# Fitting a helical minibinder to a PadR-family regulator

A protein surface that mixes small hydroxyl groups, exposed backbone, hydrophobic side chains and a positively charged loop poses an awkward problem: a binder must cover the greasy parts while replacing the water it strips from the polar ones. Such a site was presented by this target, a transcription regulator PadR N-terminal domain-containing protein from Bacteroidota.

Target sequence: MKNLGNLEETVLLLVMIMDEPYGYAIADEYMAQTGQQISISAIHTVLMRLEKKGLIETKMDGATESRGGRRKKVCIATPSGKAIIQSLKENRMKLWSQVQGL

Starting minibinder, 92 residues: SVPEVAAELRKELSKVVIKYLGKTKLASFILNEFIEFFQEFMEEIPLSKAEEPLVDFAEAIVNDMIDDKDEDIEKLIEEMKEVTKRIVKKYA

The two are predicted to dock like this:
């Protein structure tokens, strides 16, 4: 499986958390959750990397129908994307279980 | 060169966004996000493979920022795509 950087992992998690994860919304949620600034262009770059790795898919039929506005490019985590997140979680839980003095 | 391509993209896409959106903060924002995307993306792939990602981003950023179901917004997207294709092909 391809390596996953810290930003890619965070964005993939946000895709899995959010109801309607599209570029602008993901950038907004990233800043809200982390307190760090990010541009919409940076989010789209990460989303493209995730899609090329087969970790997300996109479609244009997102929640824009319910709002009556323009359709958004909405992201959905693939089975591979979910699997890599689960693997990362398990590895980190194993390491955290060895941490002492917290 | 990447700076040369970025300068031409900014010049030509600026004309397109101003044509449809005017000299507004929204037009400047969309243009700046596009150029930032181009610069970040060129760190990862050669220009010869950049057409589809750049064309897709032009549509994505406009749709991210503009909710109107206006024919002029569709034309904005199409003209941004055509300008992007032309410039990428020129330098690729």
């Amino acid at each position: 499986m391809k390596n996953l950087g810290n930003l890619e992992e965070t964005v993939l998690l946000l895709v899995m958390i959010m109801d309607e994860p599209y570029g602008y919304a993901i950038a907004d949620e990233y800043m809200a959750q982390t307190g760090q600034q990010i541009s919409i262009s940076a989010i789209h770059t990460v989303l493209m990397r995730l899609e090329k790795k087969g970790l997300i898919e996109t479609k244009m039929d997102g929640a824009t129908e319910s709002r009556g506005g323009r359709r958004k490019k909405v992201c959905i985590a693939t089975p591979s994307g979910k699997a890599i997140i689960q693997s990362l979680k398990e590895n980190r839980m194993k390491l955290w279980s060895q941490v002492q003095g917290l | 060169s990447v700076p040369e391509v970025a300068a031409e993209l900014r010049k030509e896409l600026s004309k397109v966004v101003i044509k449809y959106l005017g000299k507004t903060k929204l037009a400047s924002f969309i243009l700046n996000e596009f150029i930032e995307f181009f610069q970040e993306f060129m760190e990862e792939i050669p220009l010869s493979k950049a057409e589809e990602p750049l064309v897709d981003f032009a549509e994505a950023i406009v749709n991210d920022m503009i909710d109107d179901k206006d024919e002029d917004i569709e034309k904005l997207i199409e003209e941004m795509k055509e300008v992007t294709k032309r410039i990428v092909k020129k330098y690729a």

Every structure and binding effect described here was computed, not measured. Each variant was built on, and compared with, the best design up to that point, called the reference. Residues belong to the binder unless marked as the target's.

## E33D/F57Y/A60L

In the starting design, Glu33 hydrogen-bonded to target Ser41, Phe57 lay against target Ser41 and His44, and Ala60 grazed that histidine. Scoring E33D/F57Y/A60L suggested poorer binding. No reliable bound arrangement emerged. Aspartate may have been too short to reach the serine, but any of the three mutations could have been responsible.

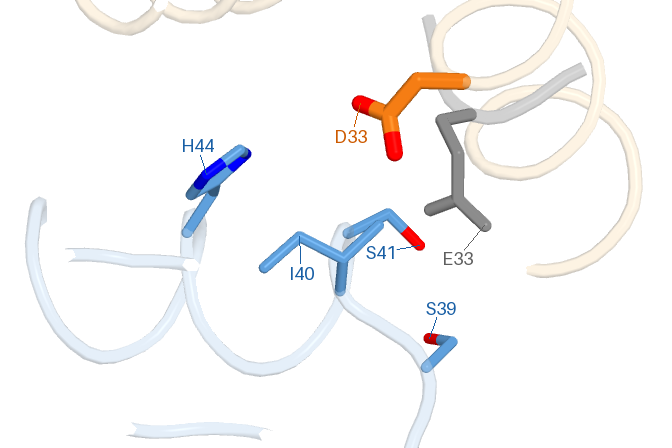
E33D, with the old side chain gray, the new one orange, and target Ser39, Ile40, Ser41 and His44 blue. These views use one predicted model apiece and draw its polar contacts as dashes; the text goes by what most predictions agree on, which may be fewer bonds.

## E40L

E40L replaced a helix 2 glutamate that hydrogen-bonded to target Thr45. With this mutation, predicted affinity rose, and the variant became the reference.

Leu40 settled against target Ser41 and Ala42. Nearby, Glu33 gained a hydrogen bond from its backbone to target Ser41, while Glu36 lost its bond to that serine. Leucine probably suited the spot because it could cover these small residues without the cost of partly burying a charge.

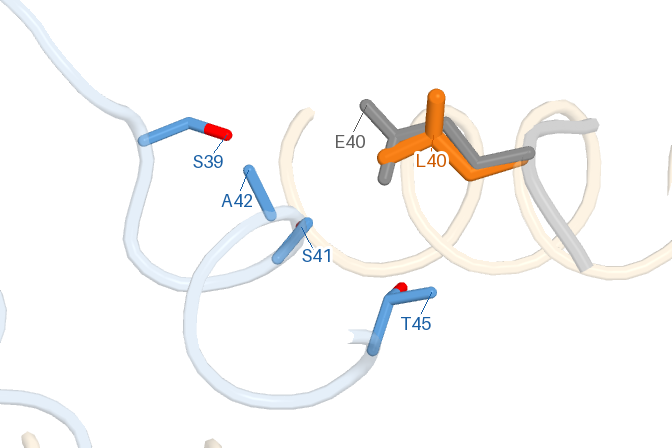
E40L beside target Ser39, Ser41, Ala42 and Thr45.

## E33L/D64R

Glu33 bonded to both the side chain and backbone of target Ser41. Asp64 touched target Tyr22 and Tyr24 and hydrogen-bonded to the target's Tyr24 backbone and His44. According to the prediction, E33L/D64R bound far worse than the reference. The binder could not be placed with confidence, plausibly because neither new side chain could accept hydrogen bonds as the carboxylates had.

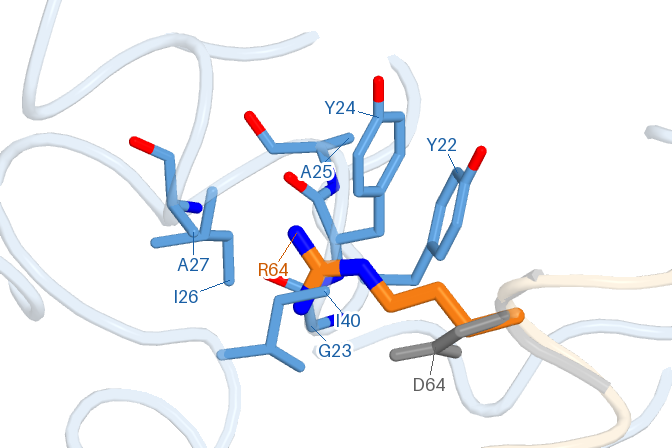
D64R, laid onto the reference pose, near target Tyr22, Gly23, Tyr24 and Ile40.

## F37V

F37V removed a helix 2 ring that rested on target His44. In the calculation, the mutant looked like a large step backward. Its position on the target was uncertain, so contacts offered no explanation. One possibility is that valine, which branches next to the backbone, sat poorly in this helix.

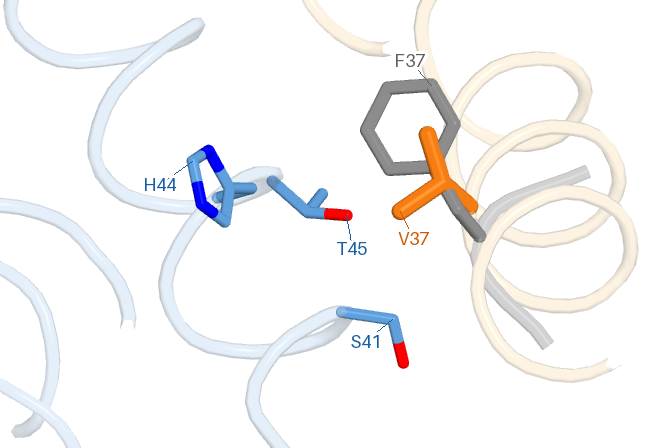
F37V with target Ser41, His44 and Thr45.

## E44Y/I61D

Glu44 formed a salt bridge with target Arg49, and Ile61 made a hydrophobic contact with target Ile40. Evaluating E44Y/I61D pointed to weaker predicted binding.

Tyr44 lay along target Thr45 and Arg49 but had no charge to pair with the arginine, and Asp61 found no lasting partner. The lost salt bridge, the lost hydrophobic contact or both could account for the decline.

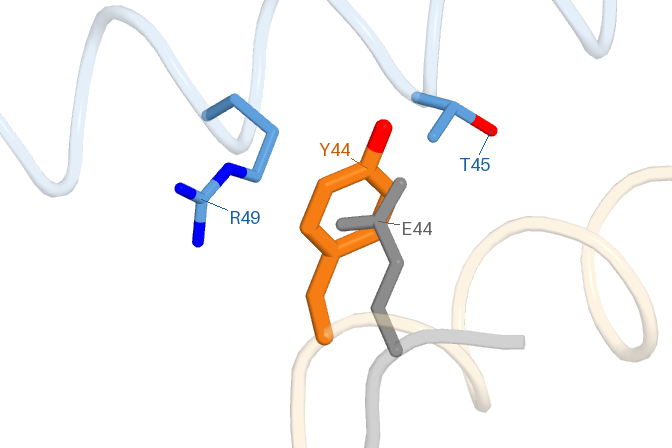
E44Y next to target Thr45 and Arg49.

## I77K

Ile77, on helix 4, only brushed target Arg70. When the binder was modified through I77K, its computed affinity fell sharply. No dependable complex was obtained, but repulsion between lysine and the arginine is a reasonable inference. Even a marginal contact can be a costly place to add charge.

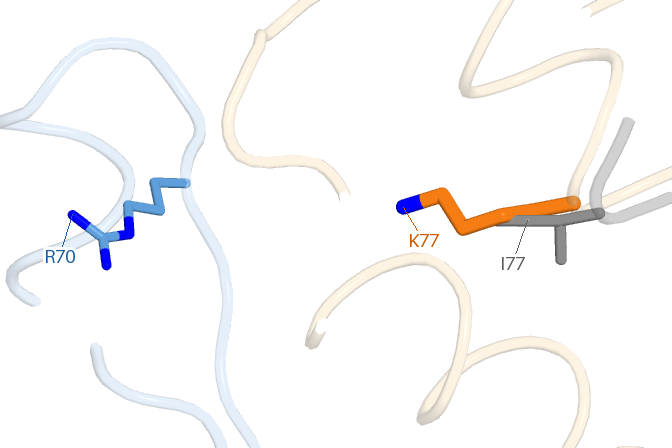
I77K and target Arg70.

## E33D/L40F

Glu33 hydrogen-bonded to target Ser41, while Leu40 covered target Ser41 and Ala42. The E33D/L40F variant was predicted to bind much less well than the reference, and its binding mode was unresolved. A shorter acid and a bulkier ring may both have disturbed the fit around the same serine, although their effects could not be separated.

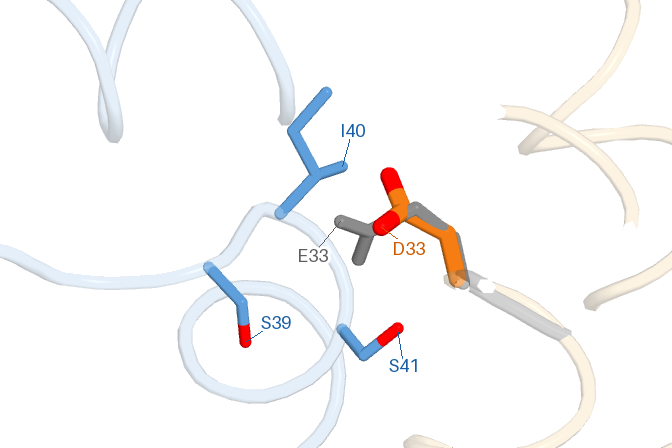
E33D, superimposed on the reference pose, with target Ser39, Ile40 and Ser41.

## I66S/E74V

Loop residue Ile66 skimmed target Arg70 and Lys72, and Glu74 formed a salt bridge with that arginine. As modelled, the I66S/E74V mutant looked like a setback.

Ser66 remained peripheral, and Val74 hardly reached the arginine. The backbones of Asp67 and Asp68 also lost their hydrogen bonds to target Arg70. The salt bridge may have held the arginine in place for those bonds, or serine may have loosened the binder's loop.

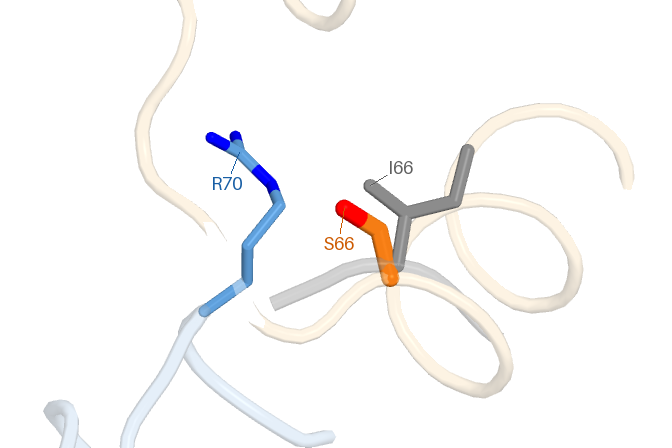
I66S near target Arg70.

## F37Y/F57I/K69R

Phe37 and Phe57 both met target His44, Phe57 also met target Ser41, and Lys69 ran along target Gly68 and Gly69. Scoring F37Y/F57I/K69R suggested much poorer binding. The new contacts could not be assigned. Adding a hydroxyl to one ring while removing the other may have spoiled the packing around the histidine, though no mutation was isolated.

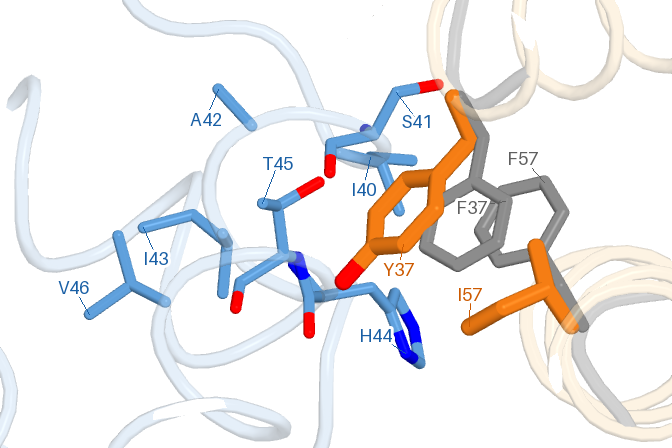
F37Y/F57I, laid onto the reference pose, facing target residues Ile40 through Val46.

## I66Y/K69L/I73D

These positions all faced the target's basic loop: Ile66 lightly touched target Arg70 and Lys72, Lys69 lay over target Gly68 and Gly69, and Ile73 leaned on target Arg70. With I66Y/K69L/I73D, predicted affinity dropped steeply, and no trustworthy placement was found. Losing nonpolar support for the arginine is one possible cause among the three changes.

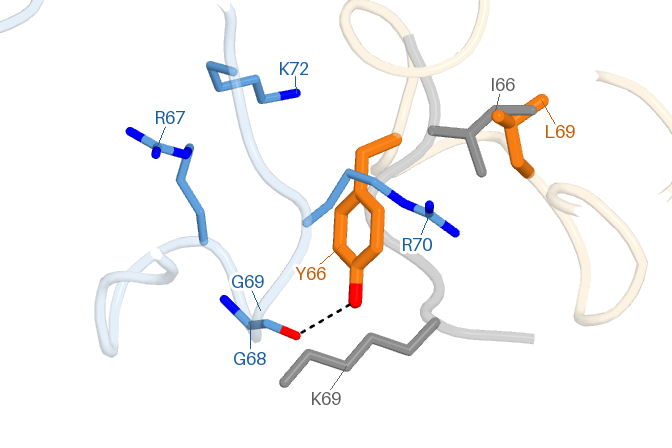
I66Y/K69L alongside target Arg67, Gly68, Gly69, Arg70 and Lys72.

## F37A/I66Y

Phe37 contacted target His44, while Ile66 sat at the fringe of target Arg70 and Lys72. According to the prediction, F37A/I66Y bound about as well as the reference, which was retained.

Ala37 just reached target Ser41, and the Tyr66 backbone hydrogen-bonded to target Lys72. Leu40 and Phe41 gained contact with target Thr45, as did Glu44 with target Met48, perhaps offsetting the missing ring. Since helix-friendly alanine was tolerated in this pair, valine's problem may have been its shape more than its size.

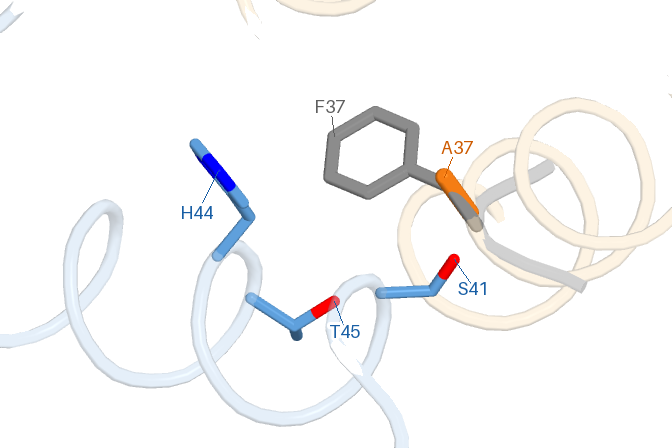
F37A opposite target Ser41, His44 and Thr45.

## L40V/I77R

Leu40 sat against target Ser41 and Ala42, and Ile77 made glancing contact with target Arg70. Computationally, L40V/I77R looked like a major loss, leaving no well-defined complex. As with I77K, a positive charge may have repelled the target's arginine, and the shorter valine may also have covered its patch less well.

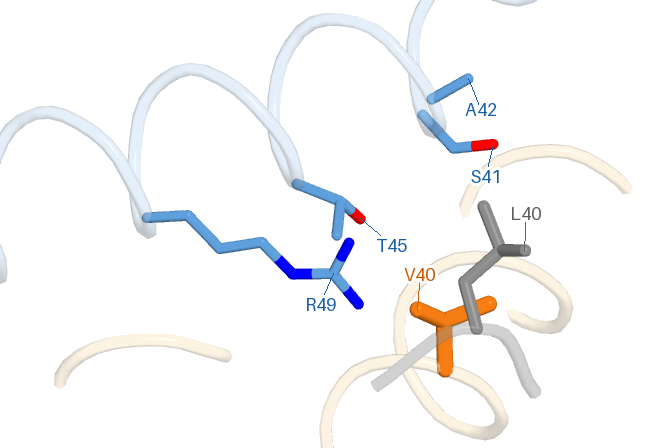
L40V with target Ser41, Ala42, Thr45 and Arg49.

## E33L

E33L changed only the glutamate that hydrogen-bonded to target Ser41. The calculation suggested far poorer binding and gave no credible bound geometry. Leucine's side chain cannot accept hydrogen bonds, so it probably left the serine's polar groups unsatisfied. The same substitution had helped at position 40, showing how much its value depended on the surroundings.

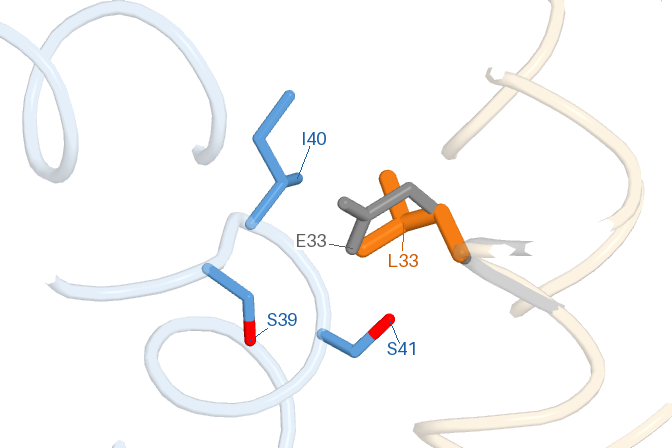
E33L, overlaid on the reference pose, beside target Ser39, Ile40 and Ser41.

## N63T/I77E

Asn63 hydrogen-bonded to target Arg70 and, through its backbone, to target Lys72, while Ile77 scarcely met the arginine. After N63T/I77E, predicted affinity held roughly steady, and neither mutation was kept.

Thr63 preserved only the backbone bond. Glu77 formed a salt bridge with target Arg70, Glu59 formed one with target Lys73, and Asp64 reached target Gly23. However, Ile61 left target Ile40, Asp64 left target Tyr22, and Asp68 lost its backbone bond to target Arg70. Gains and losses apparently cancelled.

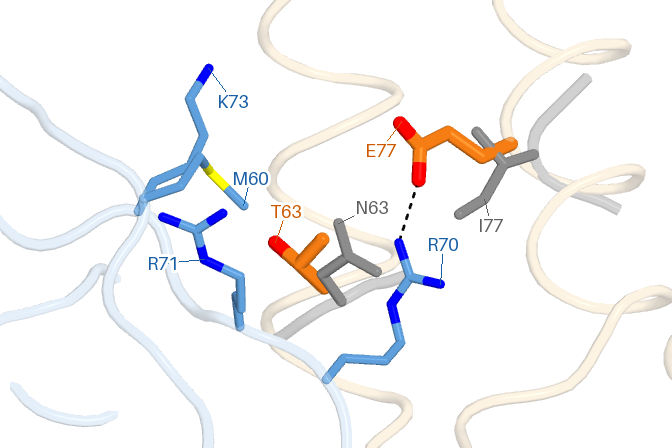
N63T/I77E among target Met60, Arg70, Arg71 and Lys73.

## A60S/D64E

On helix 3, Ala60 grazed target His44. Asp64 bonded to that histidine and to the backbone of target Tyr24, while touching target Tyr22 and Tyr24. The A60S/D64E variant was predicted to bind far better than the reference and replaced it.

Glu64 kept the aspartate's interactions, came into contact with target Gly23 and hydrogen-bonded to its backbone. Ser60 made only faint contact with target His44 and Lys73, and Asn63 lost its backbone bond to target Lys72.

Target Gly23 and Tyr24 lay at the start of a helix, where free backbone NH groups typically welcome a negative charge. Glutamate's extra methylene probably brought the carboxylate into better reach of them, although a contribution from Ser60 could not be excluded.

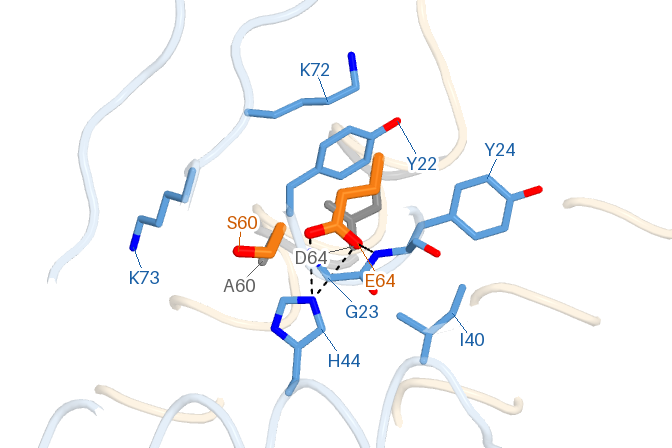
A60S/D64E with target Tyr22, Gly23, Tyr24, His44 and Lys73.

## E36P/F57Y/E64R

Glu36 hydrogen-bonded to target Ser39 and touched target Ser41, Phe57 met target Ser41 and His44, and Glu64 bonded to target Gly23, Tyr24 and His44. In the model, E36P/F57Y/E64R looked like a long step backward, with no convincing way to sit on the target. Proline may have distorted helix 2, and arginine was probably mismatched with the backbone NH groups. The tyrosine's role remained unclear.

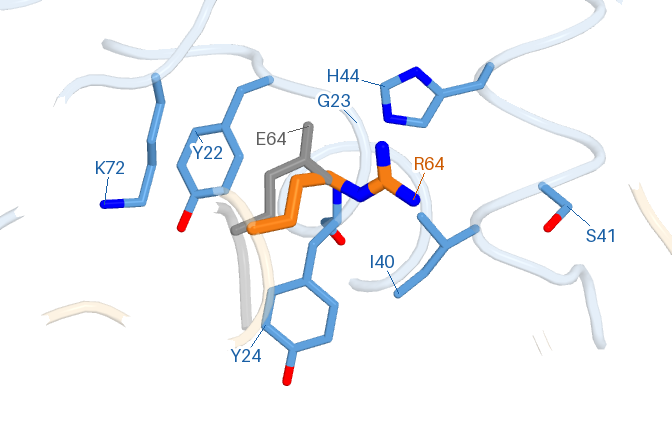
E64R, laid onto the reference pose, near target Tyr22, Gly23, Tyr24 and His44.

## I66L/E74D

Ile66 lay at the edge of target Arg70, with which Glu74 formed a salt bridge. Scoring I66L/E74D suggested better binding, and both mutations were carried forward.

Leu66 stayed marginal, Asp74 kept the salt bridge, and Asp67 added a hydrogen bond to the backbone of target Arg70. The shorter acid may have drawn the arginine into a better fit with the binder's loop, or leucine may have adjusted that loop.

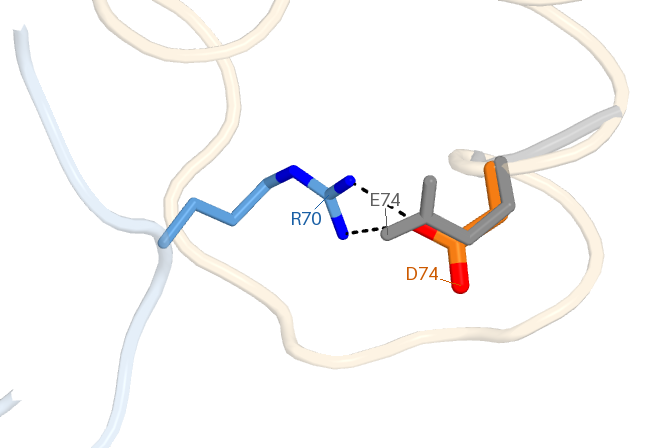
E74D and target Arg70.

## F37L/F41L/L66I

Phe37 rested on target His44, Phe41 rested on target Met48, and Leu66 brushed target Arg70. Through F37L/F41L/L66I, which restored the starting residue at position 66, computed affinity rose, making this variant the reference.

Leu37 nestled against target Ser41 and Met48, while Leu41 only skimmed the methionine and Ile66 stayed peripheral. Leucine favors helices and may have let helix 2 seat more comfortably, but the contacts did not clearly explain the gain or single out a mutation.

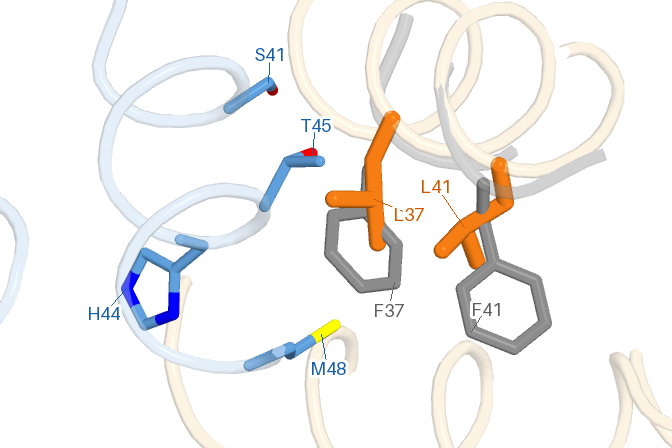
F37L/F41L facing target Ser41, His44, Thr45 and Met48.

## L37F/K69P

Leu37 contacted target Ser41 and Met48, and Lys69 lay along target Gly68 and Gly69. According to the prediction, L37F/K69P bound much like the reference, which stayed in place.

Phe37 returned to target His44, and Leu41 engaged target Met48 as Pro53 released it. Pro69 made slight contact with target Gly69 and Arg70. The hydrophobic patch seemed able to accommodate more than one packing arrangement.

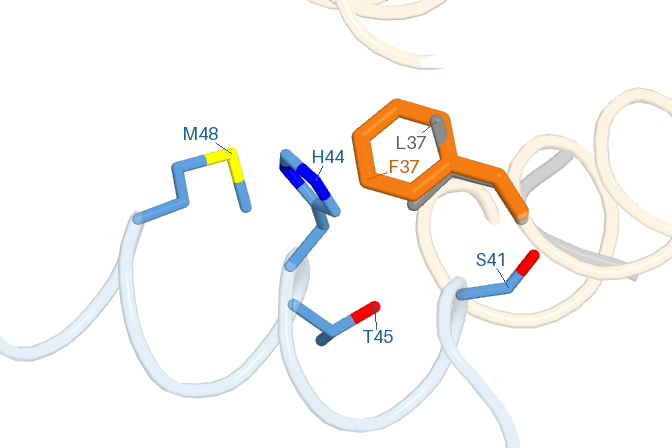
L37F beside target Ser41, His44, Thr45 and Met48.

## The resulting design

The best design overall was the F37L/F41L/L66I variant. It differed from the start by F37L/E40L/F41L/A60S/D64E/E74D and was predicted to bind far better, with a confidently modelled interface.

Final sequence: SVPEVAAELRKELSKVVIKYLGKTKLASFILNEFIELFQLLMEEIPLSKAEEPLVDFAESIVNEMIDDKDEDIDKLIEEMKEVTKRIVKKYA

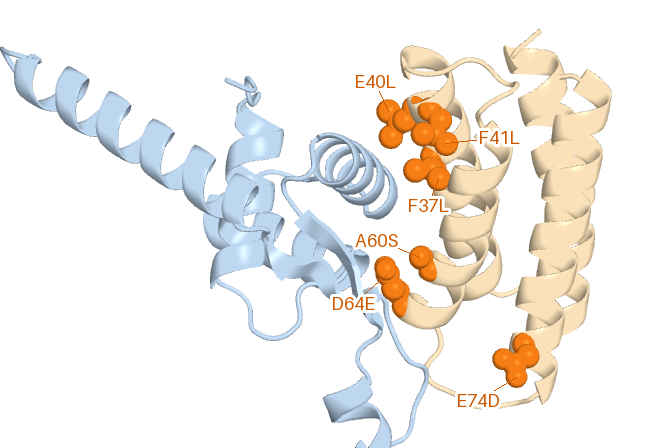
The final complex, with the target pale blue, the binder pale orange, and side chains that differ from the start as orange spheres.

## What this target wants from a binder

The predictions favored carboxylates of suitable length at polar anchor points: Glu33 for target Ser41, and Glu64, introduced with Ser60, for the target's His44 and the backbone of its Gly23 and Tyr24. Glu36 and Glu44 supported these by engaging target Ser39 and Arg49, respectively.

Around the anchors, they favored nonpolar side chains. Leu40 covered target Ser41 and Ala42, Phe57 met target His44, Phe29 and Ile61 met target Ile40, and Met65 met target Tyr24. Position 37 accepted leucine or phenylalanine, and even alanine alongside I66Y. For the target's basic loop, the preferred partners included Asp67, Asn63, an acid at position 74 and the nonpolar Ile73, all gathered around target Arg70.

The clearest things to avoid, each strongly disfavored on its own, were leucine at position 33, valine at 37 and lysine at 77. Aspartate at 33, 61 or 73, proline at 36, replacement of Phe57, arginine at 64 or 77, and loss of the acid at 44 or 74 also deserve caution, although the predictions disfavored these only in combination with other mutations.